Client: The target is the PhnA protein N-terminal proteobacterial domain-containing protein from the PVC group: MSTGFQGKFHRQNMLSRFAKDLVRRSRSHCELCEKNGVKLDVYELPPLEKEPFVDGCIFICDDCRKQIIEPKKMIPSDWRCLNNALYSEVPAVQAMSFRLLRRLVKKDERWAEELLENAYLDPEVEEWANAAE

The starting antibody Fv, with heavy (HC) and light (LC) chains each numbered sequentially, is: VH: EVQLVQSGAEVKKPGESLKISCKGSGYTFTKYVIGWVRQMPGKGLEWMGIIIIDKSETRYSPSFQGQVTISADKSISTAYLQWSSLKASDTAMYYCARIPKSGKSMDLWGRGTLVTVSS VL: QSVLTQPPSVSGAPGQRVTISCTGSSSDGGELLPVHWYQQLPGTAPKLLIYGNNKRPSGVPDRFSGSKSGTSASLAITGLQAEDEADYYCQSLDVSLKGAFVFGTGTKVTVL

Consultant: All structures and binding changes here are computational predictions, not measurements.

Client: Does the HC Lys101 to Arg variant retain less affinity than the starting design?

Consultant: No, it is predicted to hold more, and becomes the current lead. In CDR-H3, lysine rests against target Tyr120, Leu121 and Asp122. Arginine hydrogen-bonds to the backbone of Tyr120 and Leu121, so its guanidinium group probably suits this loop, although HC Gly103 loses a backbone bond to target Tyr87.

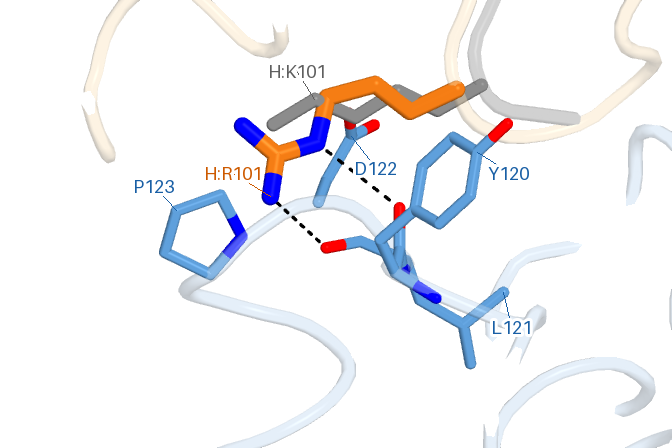
HC Lys101 to Arg, with the old side chain gray, the new one orange and target Tyr120 through Pro123 blue. Dashes in these pictures mark polar contacts in a single prediction; the text follows the consensus of the predictions, so the two can differ.

Client: Should I expect HC Arg101 to His to leave binding intact, or change it?

Consultant: Expect a large change for the worse. Histidine touches target Tyr120 and hydrogen-bonds to Asp122, but forfeits both backbone bonds. It may be too short to replace arginine.

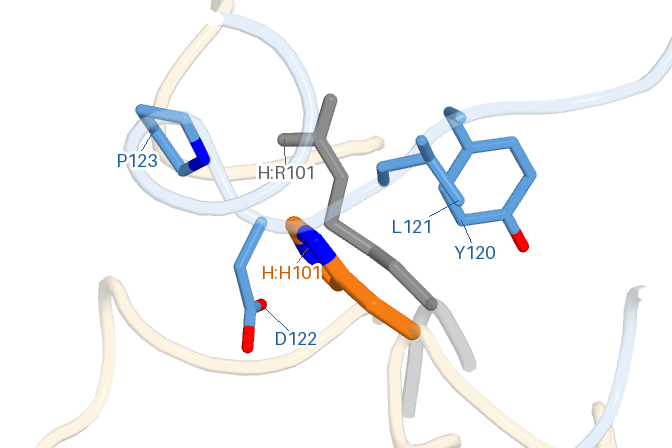
HC Arg101 to His, beside target Tyr120 through Pro123.

Client: Can a design combining LC Pro34 to Asn, Tyr51 to Gly and Gly99 to Asp out-bind the current lead?

Consultant: No, its predicted binding falls far short. Position 34 leaves target Tyr87 for Asn84, framework position 51 loses its hydrogen bond and packing with Glu89, and position 99 loses its backbone bond to Asn118. The whole antibody shifts, and no single substitution can take the blame.

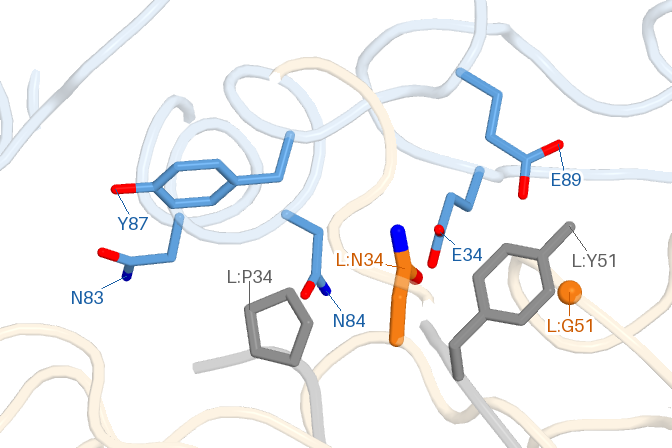
LC Pro34 to Asn and Tyr51 to Gly, near target Asn84, Tyr87 and Glu89.

Client: Could HC Arg101 to Tyr cost the binder some of its grip?

Consultant: Yes, the modelled grip loosens greatly. The ring lies along target Tyr120 through Pro123 without arginine's backbone bonds. As with histidine, ring contact seems a poor substitute for a flexible, positively charged donor.

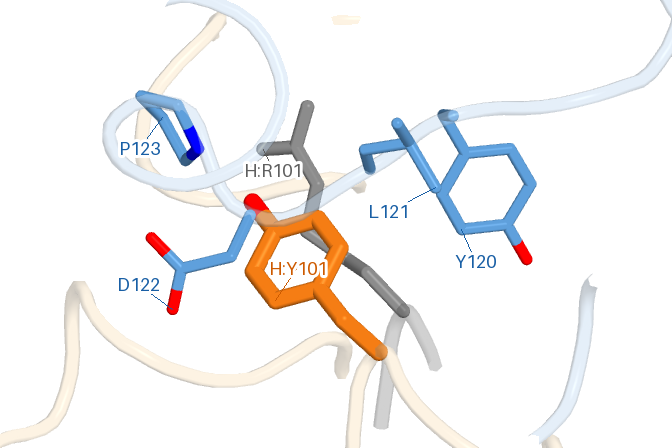
HC Arg101 to Tyr, beside target Tyr120 through Pro123.

Client: Is the LC Val95 to Gln variant a stronger binder?

Consultant: No, it is predicted to be weaker. In CDR-L3, valine sits against target Glu114, Leu115 and Asn118, while glutamine keeps only the first two. This helical patch may prefer a nonpolar partner.

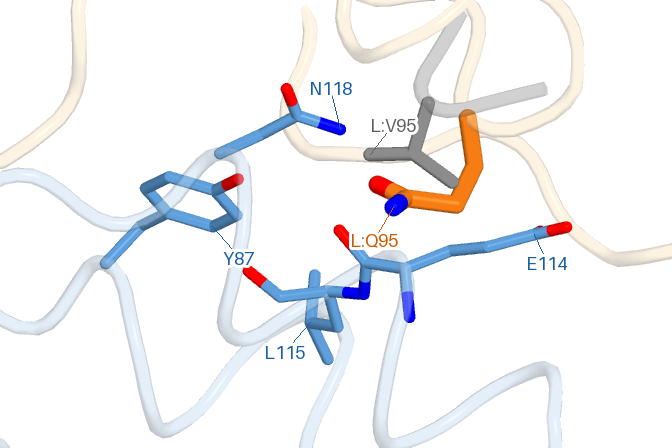
LC Val95 to Gln, near target Glu114, Leu115 and Asn118.

Client: Does HC Gly103 to Asn impair binding?

Consultant: No, it improves predicted binding and joins Arg101 in the current lead. Either residue only grazes target Tyr87, so the benefit may come from reshaping CDR-H3. HC Arg101 gains packing against target Tyr120 and Pro123, and the HC Ser102 backbone bonds to Gln94. That apparently outweighs losing HC Lys31's salt bridge to target Glu124 and LC Leu93's contact with Tyr87.

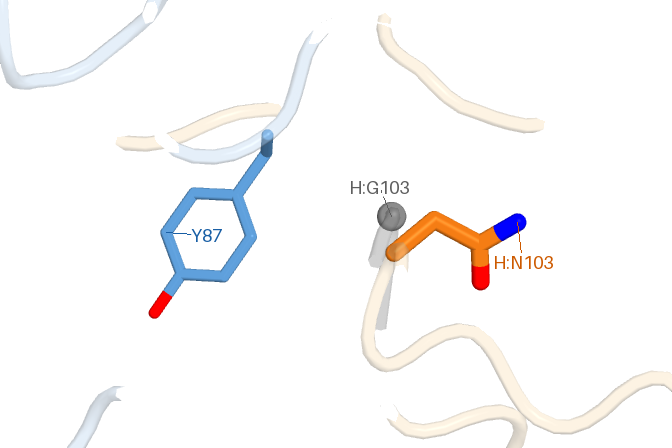
HC Gly103 to Asn, beside target Tyr87.

Client: Does the HC Ile99 to Val variant retain less affinity than the current lead?

Consultant: No, computed affinity is about the same, so isoleucine stays. Neither side chain makes lasting target contact from this CDR-H3 position, which may be why trimming a carbon matters little.

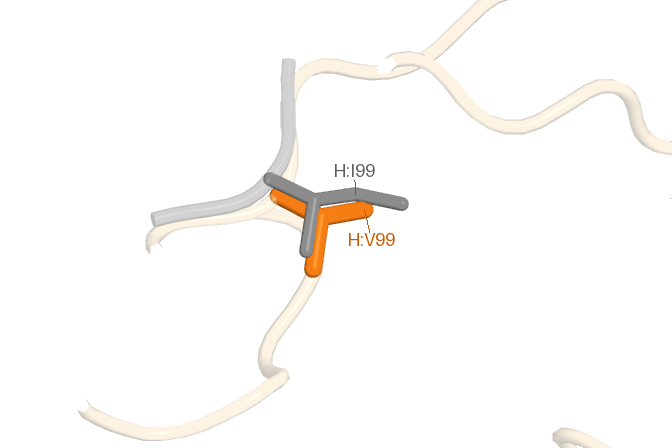
HC Ile99 to Val, with no target residue close enough to draw.

Client: Should I expect LC Val95 to Leu to leave binding intact, or change it?

Consultant: Expect it to stay essentially intact; the current lead keeps valine. Both residues nestle against target Glu114 and Leu115. Together with the glutamine result, this suggests that nonpolar character matters more than exact size.

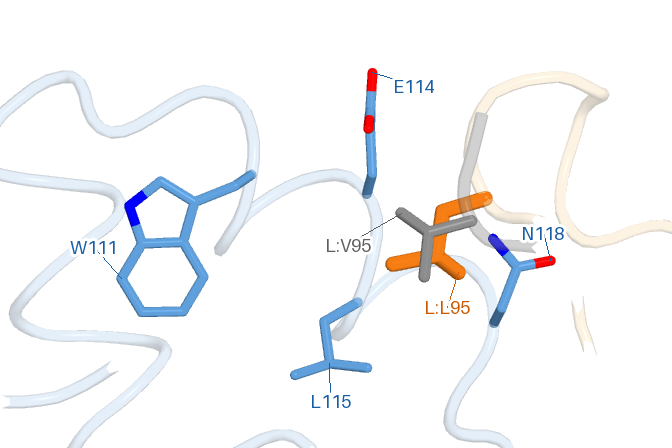
LC Val95 to Leu, near target Trp111, Glu114, Leu115 and Asn118.

Client: Can HC Ser102 to Arg, HC Lys104 to Arg and LC Gly99 to Glu together out-bind the current lead?

Consultant: No, that design is predicted to fall short. Arg102 keeps the backbone bond to target Gln94 and adds a salt bridge to Asp122. Arg104 bonds to the backbone of target Tyr120 instead of Ala119, and Glu99 gains a bond to Tyr87. However, HC Arg59 loses its bonds to target Glu117 and Asn118, and HC Arg101 its bond to Tyr120. The bulkier residues may disturb their neighbors, but their effects cannot be separated.

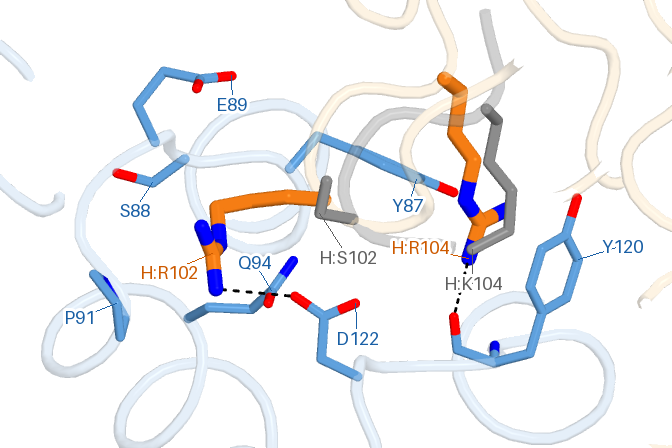
HC Ser102 to Arg and Lys104 to Arg, near target Tyr87, Gln94, Tyr120 and Asp122.

Client: Could LC Lys98 to Phe cost the binder some grip?

Consultant: No, the modelled grip stays much as before, and lysine is kept. Both CDR-L3 residues merely brush target Asn118, so the ring seems to find little to bury against.

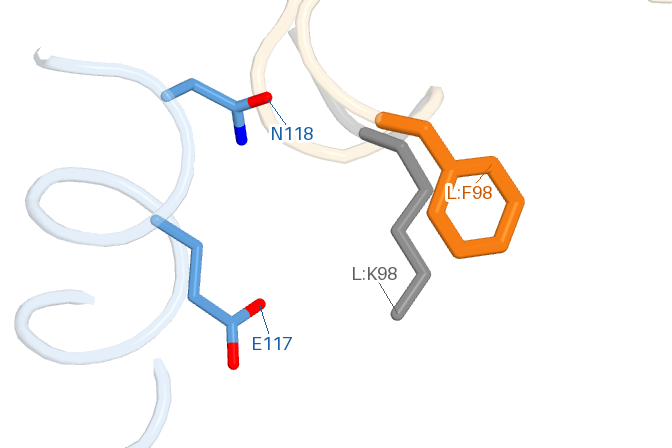
LC Lys98 to Phe, near target Glu117 and Asn118.

Client: Is the HC Arg59 to Tyr variant a stronger binder?

Consultant: No, it is predicted to bind about as well, so the current lead stands. In CDR-H2, arginine bonds to target Asn118 and the Glu117 backbone and touches Tyr120, whereas tyrosine has no persistent contact. Gains elsewhere may compensate: LC Leu93 meets target Tyr87, and the LC Val95 backbone bonds to Asn118.

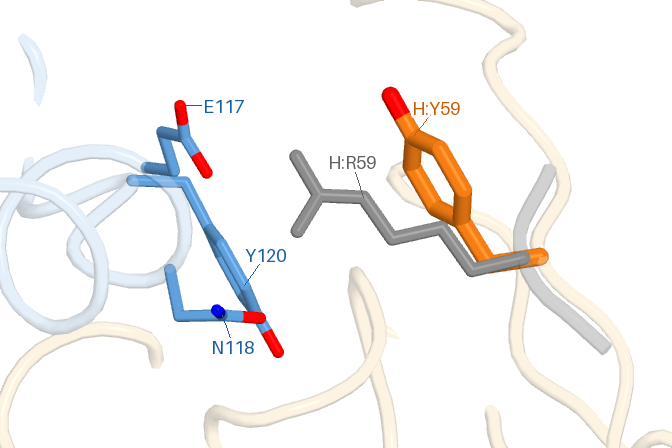
HC Arg59 to Tyr, near target Glu117, Asn118 and Tyr120.

Client: Does HC Lys31 to Asn impair binding?

Consultant: No, computed binding is essentially intact, and the substitution is not kept. This CDR-H1 lysine already lacks its salt bridge in the current lead, and either residue only skims target Asp122.

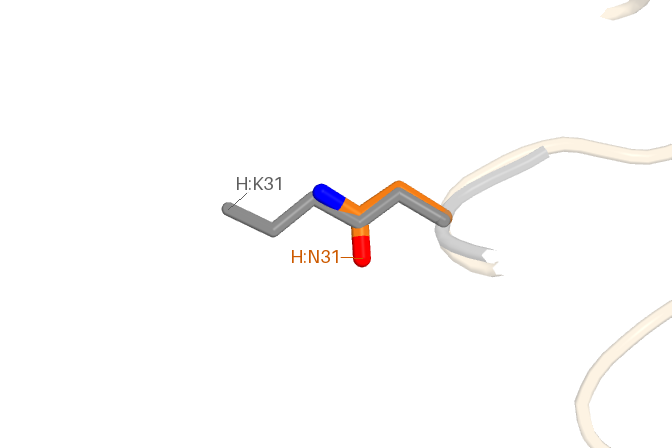
HC Lys31 to Asn, with no target residue close enough to draw.

Client: Does the HC Asp54 to His variant retain less affinity than the current lead?

Consultant: Yes, it is predicted to retain less. In CDR-H2, aspartate hardly reaches target Pro123, while histidine presses against it. Meanwhile HC Arg101 loses both bonds to the target Tyr120 and Leu121 backbone, which probably costs more than the packing earns.

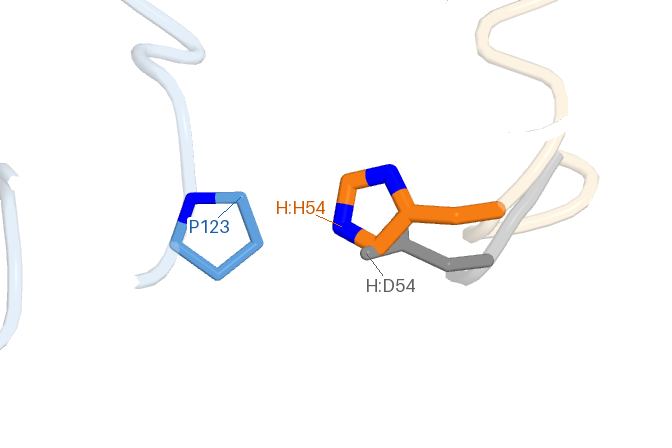
HC Asp54 to His, beside target Pro123.

Client: Should I expect HC Lys104 to Arg, LC Val95 to Leu and LC Phe101 to Thr to leave binding intact, or change it?

Consultant: Expect a change for the better, making this the current lead. Arg104 keeps lysine's packing against target Tyr87 and Tyr120, and trades a bond to the Ala119 backbone for bonds to both tyrosines and Asn118. Leu95 touches target Leu115 and Asn118 rather than Glu114 and Leu115, while Thr101 gives up phenylalanine's faint contact with Tyr120. LC Leu32 and Asn53 gain bonds to target Asn84, and HC Arg59 loses its contacts.

Arg104's network is a plausible cause, but that substitution also appears in an unsuccessful combination, and Leu95 alone is neutral. The credit belongs to the set.

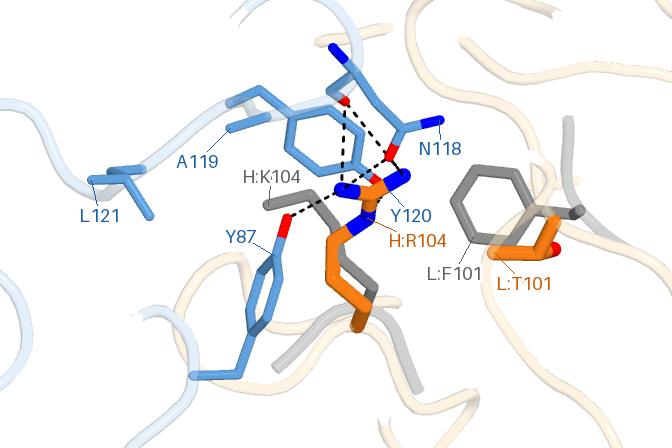
HC Lys104 to Arg and LC Phe101 to Thr, near target Tyr87, Asn118 and Tyr120.

Client: Which design is best overall?

Consultant: That one, which is predicted to bind far better than the start. It carries HC Arg101, Asn103 and Arg104 with LC Leu95 and Thr101: VH: EVQLVQSGAEVKKPGESLKISCKGSGYTFTKYVIGWVRQMPGKGLEWMGIIIIDKSETRYSPSFQGQVTISADKSISTAYLQWSSLKASDTAMYYCARIPRSNRSMDLWGRGTLVTVSS VL: QSVLTQPPSVSGAPGQRVTISCTGSSSDGGELLPVHWYQQLPGTAPKLLIYGNNKRPSGVPDRFSGSKSGTSASLAITGLQAEDEADYYCQSLDLSLKGATVFGTGTKVTVL

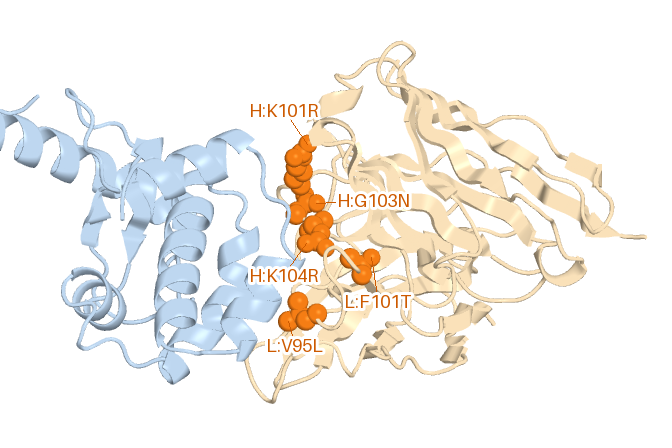
The whole final complex, with the target pale blue, the binder pale orange and side chains that differ from the start as orange spheres.

Client: What does this target want from a binder?

Consultant: The predictions favor surrounding two target tyrosines: Tyr120 with nonpolar HC Val33, Ile50 and Ile52, and Tyr87 with LC Pro34 and Leu93. HC Arg104 bridges both when accompanied by LC Leu95 and Thr101.

They favor arginine at HC 101 along the target's Tyr120 to Pro123 loop, although in the final model it packs there without its earlier hydrogen bonds. They also favor asparagine at HC 103, and valine or leucine at LC 95 against target Leu115. Polar contacts complete the site, with the CDR-L3 backbone bonding to target Asn118 and LC Tyr51 to Glu89.

They disfavor histidine or tyrosine at HC 101, histidine at HC 54 and glutamine at LC 95. Be wary of removing LC Tyr51 or putting an acidic residue at LC 99, though that evidence comes only from combined substitutions.